Engineer: A phenylalanine set in a proline-rich loop marks this site on a DUF3014 domain-containing protein from unclassified Roseateles.

The target sequence is: MPPIAPAASVPEPAPADPLPPAGVGDALIELLGRKVVASQLRVDDFAHRVVATVDNMDRQQASSRLWPVNPTPDRFTVRQQGGHSYIDPDNGLRYAPLLLLVETVDMAQLADLYRRMYPMLQAAYVELGYPKGRFNDRLLAVVDHLLDAPVPDGPLEVKLPAFDPSVQPPRPWVLYQFADPALESLSAGQKWLLRLGPVNERRIKTRLVQLKRELLAESGSTH

The starting minibinder, 86 residues long, is: MSERERRRREYARSAREYAREQIKLLWNQMKEFDDFVEERMRDVVEEGADIEAVARQIKRRALVETERFRDVWERLEDLAEAYRRL

Here is the predicted structure of the unmutated complex.
């Protein structure tokens, strides 16, 4: 029996009917519905937002100001126990609108939209300073990186700088760090997954696996 | 020295440690951006890249880095505000 040939590199999407920039808003409405797009997405500059977000997920610091989605409502919450702070078990509830979006989107239609948008995503990636890079490769690498995030078994301890009890920082929810230095050293995207809580993290990862399969199946030609 | 003064010193040390970590993030971000600019300028000088395209790349990347910088800076401002009342 001949040996199995190594898999070829994944080819970039080359859509026959590429989406023009003016069509992004309508295509998102077709995929997600008008209500979701109006309330949860930042359609202006969408391709640049997607590319910058993906490119920042494996870095130590990222900014949700760059995201193509609006911020999650309500504040990050913790529970005190024995002089230690832990991520509130109910903190995950504030992500419900995002999780509903992620779990109800048709992954085959999302992958089709991605392929139709690929020329504008690649152009945005080049403009971000990767003139020789392929956004498709970057996206797949970031998905794998996010899938490598740990899923903790128990409550995650977080900490603030010590404050005098009579002093309250104006927004303590933005100051929290993981108490475990190994967790705090994770990338921004991985730490975001941990903050969702283990149930939501698994739900997101399940959809990331499905997205990866769709991206590879359409681009997985061995020729 | 009173117990209140000792606690204030402890809180100041805690704040200093946190601030040093945030400043290290800023420093690392600026180093990454500096390296990026150097690489893009080498593309022009050594490989003949279009300087107008490189300028647009640097400007676009600077916008991204500004938002990351702003997040870290706002955490430092929040910390400073909390300790101003001591």
């Amino acid at each position: 029996m001949p040996p199995i040939a190594p898999a070829a590199s994944v080819p970039e999407p080359a859509p026959a009917d590429p989406l023009p920039p003016a069509g992004v808003g309508d295509a998102l409405i077709e995929l997600l519905g008008r209500k979701v797009v109006a309330s949860q997405l930042r359609v202006d500059d969408f391709a640049h937002r997607v590319v910058a977000t993906v490119d920042n997920m494996d870095r130590q610091q990222a900014s949700s100001r760059l995201w193509p989605v609006n911020p999650t409502p309500d504040r990050f919450t913790v529970r005190q126990q024995g002089g230690h702070s832990y991520i509130d078990p109910d903190n995950g509830l504030r992500y419900a609108p995002l999780l509903l979006l992620v779990e109800t989107v048709d992954m085959a239609q999302l992958a089709d939209l991605y392929r139709r948008m690929y020329p504008m995503l690649q152009a945005a990636y080049v403009e971000l300073g990767y003139p020789k890079g392929r956004f498709n490769d970057r996206l797949l690498a970031v998905v794998d990186h996010l899938l490598d995030a740990p899923v903790p078994d128990g409550p995650l301890e977080v900490k603030l700088p010590a404050f005098d009890p009579s002093v309250q920082p104006p927004r303590p929810w933005v100051l929290y760090q993981f108490a475990d230095p190994a967790l705090e050293s994770l990338s921004a995207g991985q730490k975001w997954l941990l903050r969702l809580g283990p149930v939501n993290e698994r739900r997101i990862k399940t959809r990331l696996v499905q997205l990866k399969r769709e991206l590879l199946a359409e681009s997985g030609s061995t020729h | 020295m009173s117990e209140r003064e000792r606690r204030r010193r402890e809180y100041a040390r805690s704040a200093r440690e946190y601030a040093r970590e945030q400043i290290k993030l800023l420093w690392n971000q600026m180093k990454e951006f500096d390296d990026f600019v150097e690489e893009r300028m080498r593309d022009v000088v050594e490989e003949g890249a279009d300087i107008e395209a490189v300028a647009r790349q640097i400007k676009r990347r600077a916008l991204v880095e500004t938002e990351r910088f702003r997040d870290v800076w706002e955490r430092l401002e929040d910390l400073a505000e909390a300790y101003r009342r001591l």

Analyst: Every structure and binding outcome here is a computer prediction, not a measurement. Two binder helices face the site. Edits always refer to binder residues, and the partners they touch belong to the target.

Engineer: In helix 1, Tyr18 lies against target Pro161, Leu175 and Gln177, and Arg40 hydrogen-bonds to the Gly129 backbone. In helix 2, Arg56 grazes Glu127. Would you expect p.Tyr18Lys, p.Arg40Met and p.Arg56Ser to destabilise the complex?

Analyst: Yes, it is likely destabilised severely. No reliable binding arrangement emerges, so the loss of the tyrosine's packing is only one possible cause.

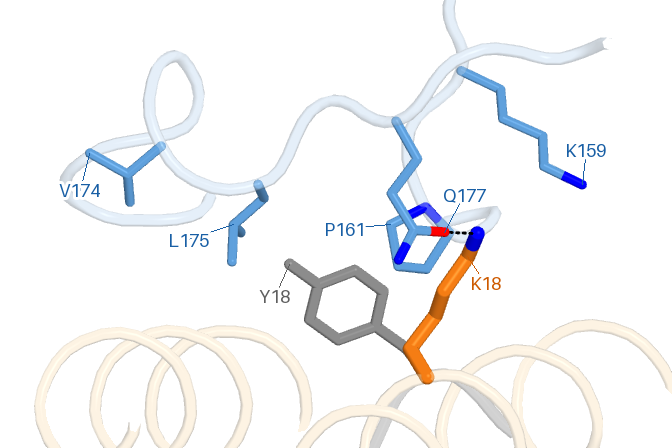
The edit p.Tyr18Lys near target Pro161, Leu175 and Gln177, with the old side chain gray, the new one orange and target residues blue. These views use one predicted model apiece and draw its polar contacts as dashes; the text counts only contacts that most of the models share.

Engineer: Ala15, in helix 1, has no lasting target contact. If we introduced p.Ala15Leu, should we expect the binder to improve?

Analyst: No, expect no meaningful change. Leucine finds no steady partner in this design either, so the start remains the current lead.

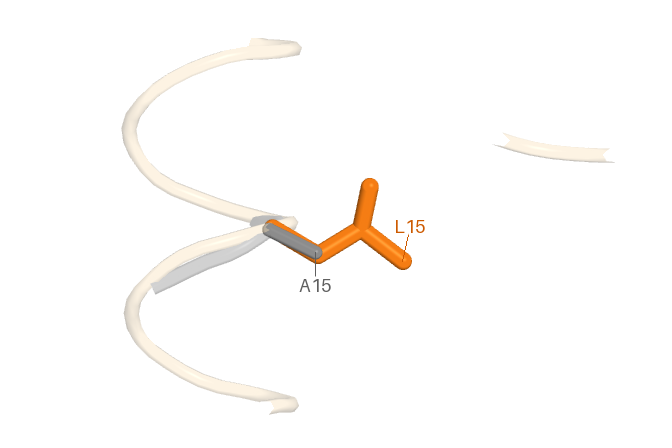
The edit p.Ala15Leu, with no target residue near enough to draw.

Engineer: Along helix 2, Arg60 forms a salt bridge with target Asp45, Asp71 engages Ser63 and Arg65, and Arg75 meets Gln61, Val174 and Leu175. Do p.Arg60Leu, p.Asp71Trp and p.Arg75Trp strengthen or weaken the complex?

Analyst: They are predicted to weaken it greatly, leaving the binder's placement uncertain. Bulky, uncharged replacements plausibly break the polar pairings and crowd the interface.

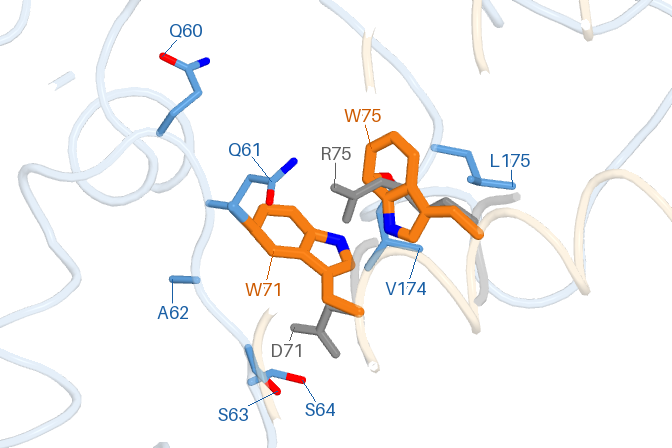
The edits p.Asp71Trp and p.Arg75Trp near target Gln61, Ser63, Val174 and Leu175.

Engineer: In helix 1, Tyr11 rests on target Ala162, Phe163 and Asp164, while Asp43 skims Pro131. Predict the direction in which p.Tyr11Lys and p.Asp43Met, together with p.Arg75Ser, shift affinity.

Analyst: Downward; affinity likely drops sharply. Again the binder cannot be placed with confidence. Tyr11 and Arg75 both hold the proline-rich region, so losing either could contribute.

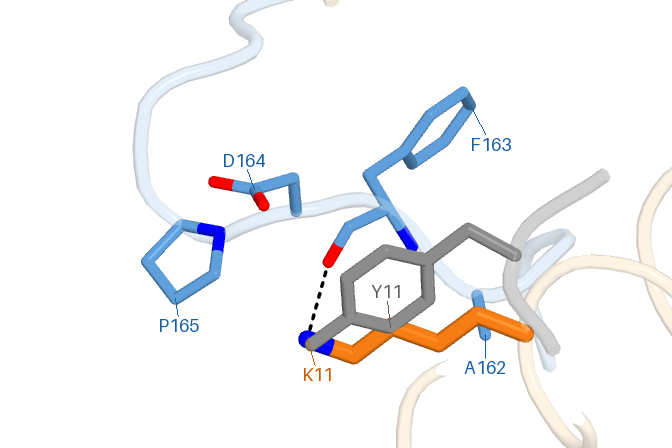
The edit p.Tyr11Lys beside target Ala162, Phe163, Asp164 and Pro165.

Engineer: Besides pairing with target Asp45, Arg60 touches His48, Glu127 and Leu128. Predict the consequence of p.Arg60Lys for target engagement.

Analyst: Probably no change. Lysine keeps only the Glu127 contact, while binder Arg68 gains packing against Arg59 and Ala62. The Asp45 bridge appears dispensable here, or compensated for.

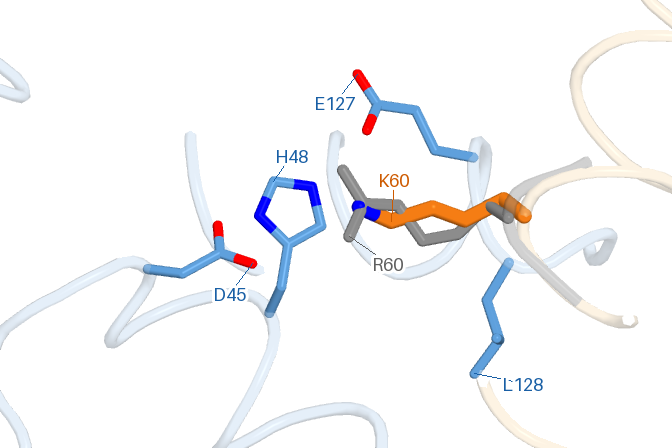
The edit p.Arg60Lys among target Asp45, His48, Glu127 and Leu128.

Engineer: In helix 2, Arg61 touches target Leu128 near the like-charged Arg59, and Asp78 meets Pro170 and pairs with Arg171. Would you expect p.Arg61Phe and p.Asp78Phe, plus p.Tyr11Arg, to destabilise the complex?

Analyst: Yes, it is likely destabilised. Arg11 keeps the loop contacts and adds a bridge to Asp164, but Phe61 hardly reaches the target. Phe78 spreads over Pro169, Pro170, Arg171 and Leu175 without a salt bridge. The gains apparently fail to cover the losses.

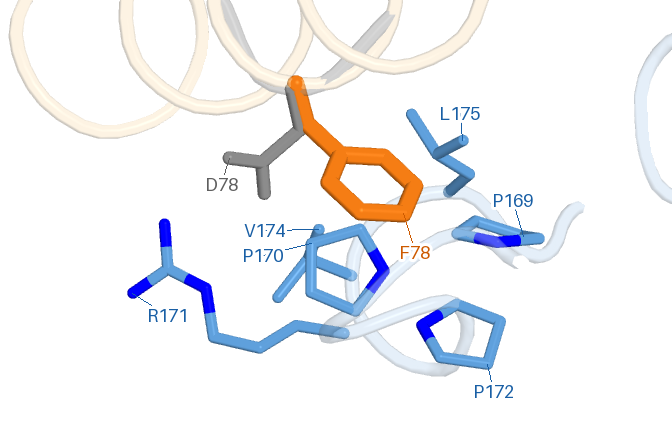
The edit p.Asp78Phe against target Pro169, Pro170, Arg171 and Leu175.

Engineer: Arg68, in helix 2, hydrogen-bonds to the target's Gln61 backbone and also sits near Arg59. Does p.Arg68Lys strengthen or weaken the complex?

Analyst: It strengthens the modelled complex, and this design becomes the current lead. Lysine still touches Gln61 and now hydrogen-bonds to Asn56. Arg59 stays close, so a better fit of the slimmer side chain seems likelier than relief of repulsion.

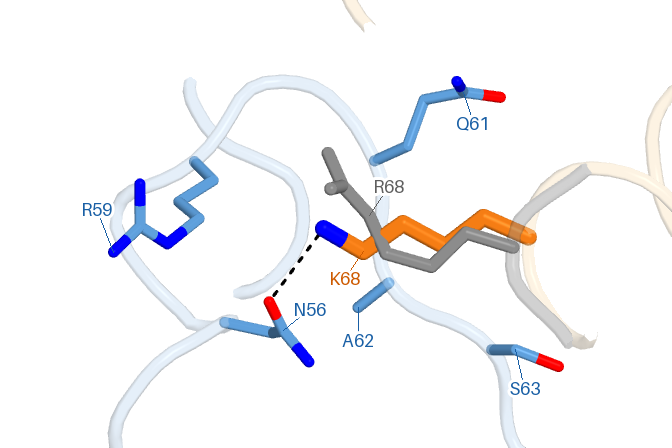
The edit p.Arg68Lys near target Asn56, Arg59 and Gln61.

Engineer: Gln57, in helix 2, contacts target Glu127 and Gly129, and Arg85, in the tail, contacts Val167. If we introduced p.Gln57Tyr and p.Arg85Gly with p.Lys68Thr, should we expect improvement?

Analyst: No, expect a decline. Tyr57 adds Val126 and Pro131, but Gly85 lets go of Val167, and Thr68 touches Gln61 and Ser63 without bonding to Asn56. Threonine may be too short, though its effect isn't isolated.

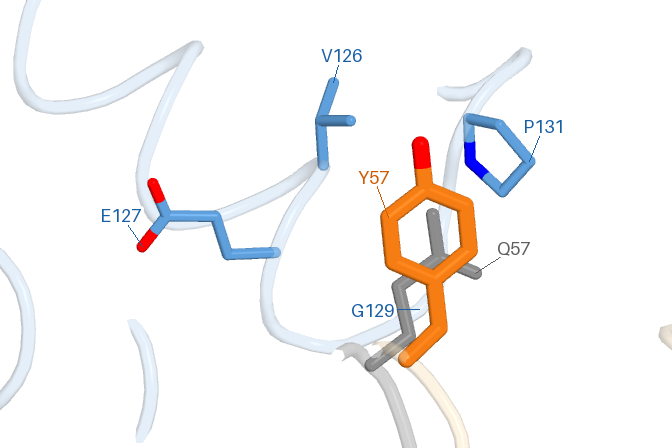
The edit p.Gln57Tyr beside target Val126, Glu127, Gly129 and Pro131.

Engineer: Arg7, in helix 1, has no steady partner. Glu67, in helix 2, bridges to target Arg65 and leans on Leu66. Which way do you predict p.Arg7Asn, p.Gln57Lys and p.Glu67Ser shift affinity?

Analyst: Downward; affinity likely drops. Asn7 stays out of contact, Lys57 adds Val126, and Ser67 keeps both neighbours but loses the bridge. A shorter side chain at 67 or a positive charge at 57 could be responsible.

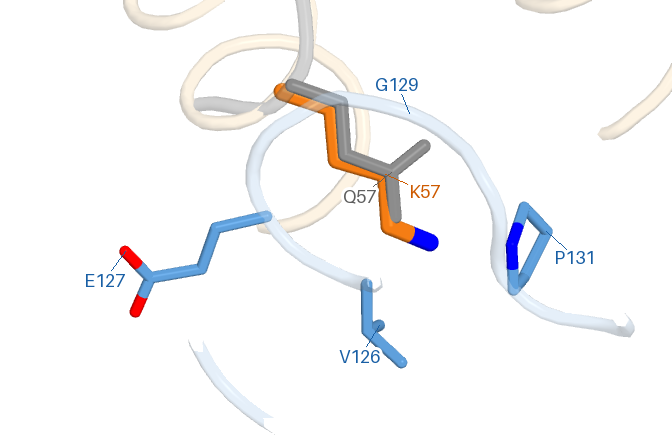
The edit p.Gln57Lys near target Val126, Glu127 and Gly129.

Engineer: Arg75 lies against target Val174 and Leu175, and the terminal Leu86 against Asp164 and Val167. Predict the consequence for engagement of p.Arg75Leu and p.Leu86Met, again with p.Glu67Ser.

Analyst: Probably weaker engagement. Leu75 preserves the packing, Met86 loses Val167, and Ser67 again lacks the bridge. Each design replacing Arg75 so far fares worse, which suggests it matters, although other edits always accompany it.

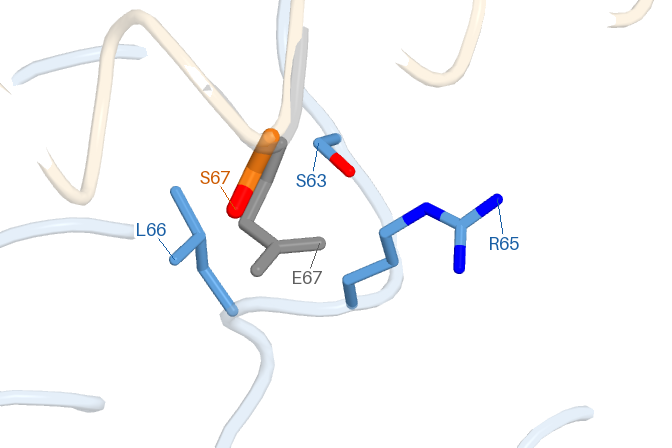
The edit p.Glu67Ser beside target Ser63, Arg65 and Leu66.

Engineer: Leu25, in helix 1, covers target Gln60 and Gln61, while Glu74, in helix 2, pairs with Arg65 and Arg171. Would you expect p.Leu25Asn, p.Lys68Glu and p.Glu74Asp to destabilise the complex?

Analyst: Yes, likely by a large margin. Glu68 bonds to Asn56 and the backbone of Ala62 and Ser63, yet Asn25 nearly loses contact and Asp74 no longer reaches Arg171. Binder Tyr18 also loses its hydrogen bond to the Leu175 backbone. Those losses may outweigh the new bonds.

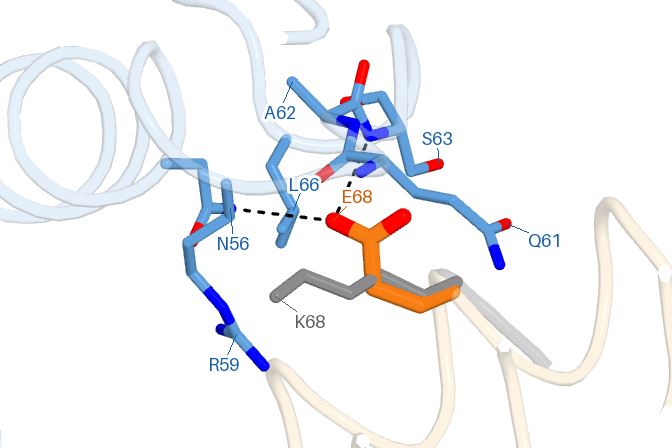
The edit p.Lys68Glu among target Asn56, Arg59, Ala62 and Ser63.

Engineer: Gln29, in helix 1, only brushes target Gln61, Arg85 touches Val167, and Ala15 still lacks a partner. If we introduced p.Ala15Leu, p.Gln29Leu and p.Arg85Lys, should we expect the binder to improve?

Analyst: Yes, improvement is expected, and all three edits join the current lead. Leu15 now nestles against Pro161 and Phe163, Leu29 settles onto Gln61, and Lys85 retains Val167. Added nonpolar packing is a plausible reason, but p.Ala15Leu alone is neutral in the starting design, so it cannot simply take the credit.

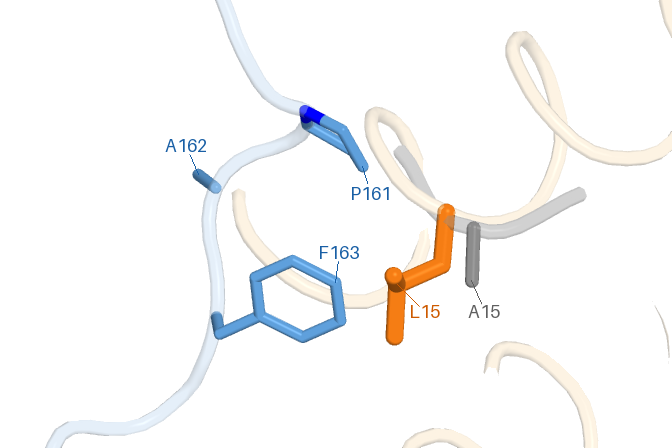
The edit p.Ala15Leu beside target Pro161, Ala162 and Phe163.

Engineer: Glu67 now touches target Arg65 and Leu66 without a salt bridge. Does p.Glu67Tyr strengthen or weaken the complex?

Analyst: It is predicted to do neither, so glutamate stays. Tyrosine touches the same pair, suggesting that this position needs no negative charge in the current lead.

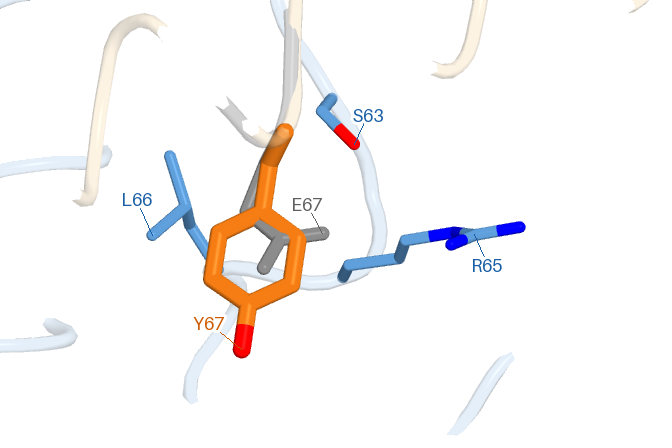
The edit p.Glu67Tyr near target Ser63, Arg65 and Leu66.

Engineer: Phe36, in helix 1, rests on target Gly129. Gln57 still meets Glu127 and Gly129, and Asp78 meets Pro170 and Arg171. Predict the direction in which p.Phe36Met, p.Gln57Met and p.Asp78Glu shift affinity.

Analyst: Upward; affinity likely rises, making this the current lead. Met36 makes little contact, but Met57 adds Val126 and Pro131. Glu78 keeps the Arg171 bridge, bonds to that residue's backbone, and extends to Pro169, Val174 and Leu175. Greater reach with the same charge may help, though the edits share the credit.

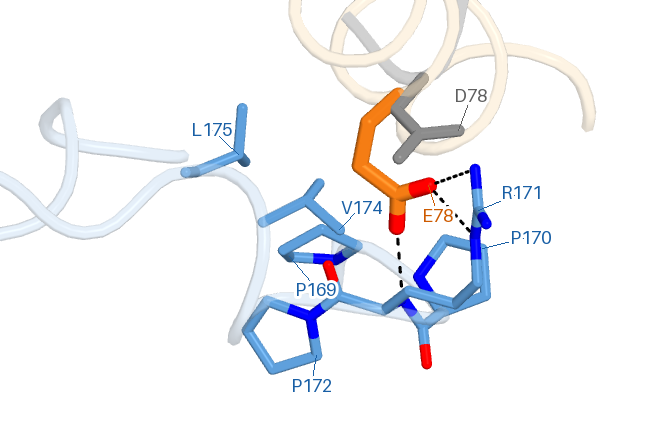
The edit p.Asp78Glu against target Pro169, Pro170, Arg171, Val174 and Leu175.

Engineer: Lys68 now lies against target Asn56, Gln61 and Ala62, while Glu67 and Glu78 hold the partners just described. Predict the consequence of p.Glu67Leu, p.Lys68Met and p.Glu78Met for engagement.

Analyst: Probably no change, and the current lead stands. Leu67 keeps its neighbours, Met68 fits against Asn56, Arg59, Gln61 and Ala62, and Met78 against Pro170, Arg171 and Leu175. Packing by long side chains, perhaps with a new bridge from binder Glu65 to Arg59, seems to offset the lost polar bonds.

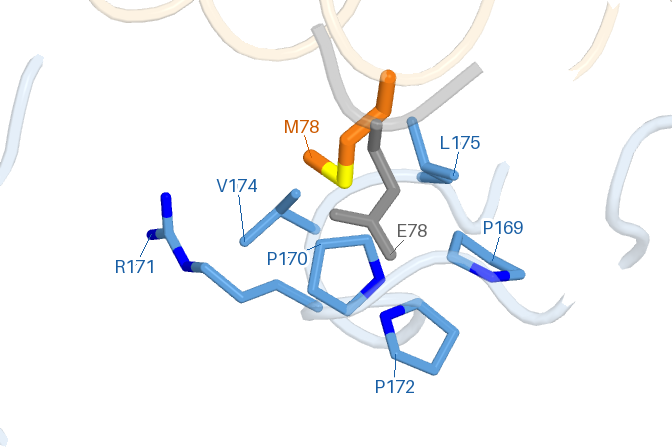
The edit p.Glu78Met beside target Pro170, Arg171 and Leu175.

Engineer: Leu29 sits on target Gln61, and Glu32, a turn along helix 1, pairs with Arg59. Would you expect p.Leu29Glu and p.Glu32Leu, with p.Glu78Gly, to destabilise the complex?

Analyst: Yes, it is likely destabilised. Glu29 takes over the Arg59 bridge and bonds to the Gln61 backbone, and Leu32 touches Arg59. Gly78, however, merely grazes Pro170. Emptying that patch, with a residue that also tends to loosen helices, is a plausible cause.

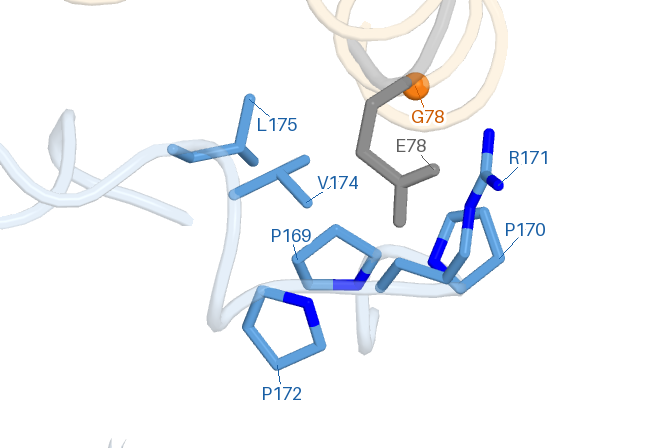
The edit p.Glu78Gly near target Pro169, Pro170 and Arg171.

Engineer: Tyr18 hydrogen-bonds to the target's Leu175 backbone. Asp71 bonds to Ser63 and pairs with Arg65, and neighbouring Val72 touches Gln61. If we introduced p.Tyr18Leu, p.Asp71Glu and p.Val72Leu, should we expect improvement?

Analyst: No, expect a decline. Leu72 keeps Gln61, but Leu18 loses Leu175, Glu71 makes only glancing contacts, and binder Ser14 loses Ala162. Leucine has no hydroxyl to offer at 18, and glutamate may be too long for the geometry at 71.

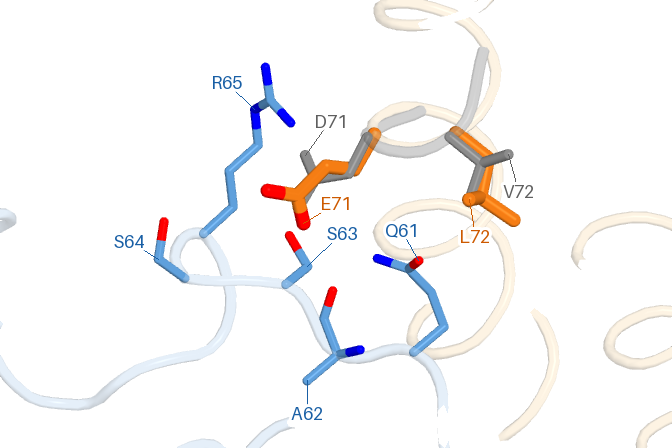
The edits p.Asp71Glu and p.Val72Leu beside target Gln61, Ser63 and Arg65.

Engineer: Arg40 and Arg61 hydrogen-bond to the target backbone at Gly129 and Leu128 respectively, and Glu81, late in helix 2, touches Pro170. Do p.Arg40Glu, p.Arg61Tyr and p.Glu81Trp strengthen or weaken the complex?

Analyst: They are predicted to weaken it. Trp81 stretches from Val167 to Pro170, but Glu40 retains only Pro131 and Tyr61 scarcely meets Leu128. The extra aromatic surface apparently cannot make up for the lost backbone bonds.

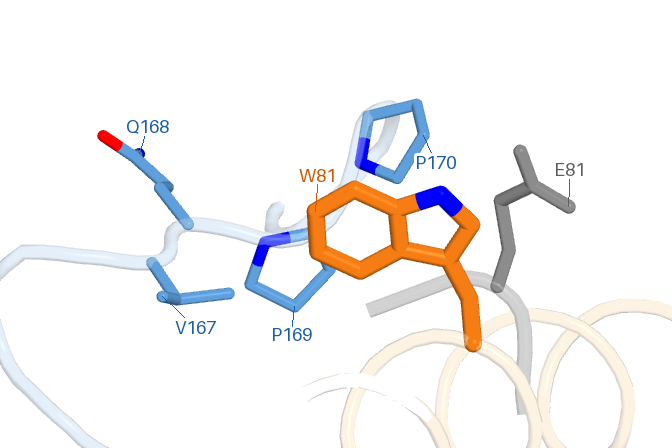
The edit p.Glu81Trp against target Val167, Gln168, Pro169 and Pro170.

Engineer: Which design comes out best overall?

Analyst: The one carrying p.Ala15Leu, p.Gln29Leu, p.Phe36Met, p.Gln57Met, p.Arg68Lys, p.Asp78Glu and p.Arg85Lys. Its predicted binding is far better than the start's, and its interface is modelled with confidence.

Its sequence is: MSERERRRREYARSLREYAREQIKLLWNLMKEFDDMVEERMRDVVEEGADIEAVARMIKRRALVETEKFRDVWERLEELAEAYRKL

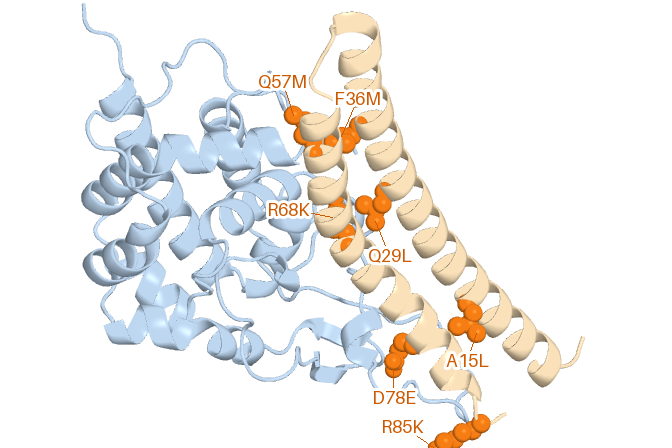
The whole final complex, with the target pale blue, the binder pale orange and side chains that differ from the start as orange spheres.

Engineer: What does this target want from a binder?

Analyst: The predictions favor aromatic and nonpolar side chains around target Pro161 and Phe163, supplied by binder Tyr11, Leu15 and Tyr18, with Tyr18 also bonding to the Leu175 backbone. They favor leucines at binder positions 25 and 29 against Gln61, and methionine at 57 beside Val126 and Pro131. Tyrosine reaches those same residues in a poorer design, so contact alone guarantees nothing.

Binder positions 68 and 78 appear to want long, flexible side chains: lysine toward Asn56 and glutamate toward Arg171, with methionines tolerated in combination. Lys68 is the only gain traced to a single edit. Around these, the predictions favor keeping binder Asp71 and Glu74 facing the target's arginines, Arg75 beside Gln61 and Val174, and Arg40 and Arg61 bonding to the backbone. Position 60 accepts lysine, and 67 accepts tyrosine or leucine.

Mostly on the evidence of combined edits, the predictions argue against shrinking binder positions 67, 68 or 78 to small residues, replacing Tyr11 or Tyr18, and trading well-placed hydrogen bonds and salt bridges for aromatic bulk.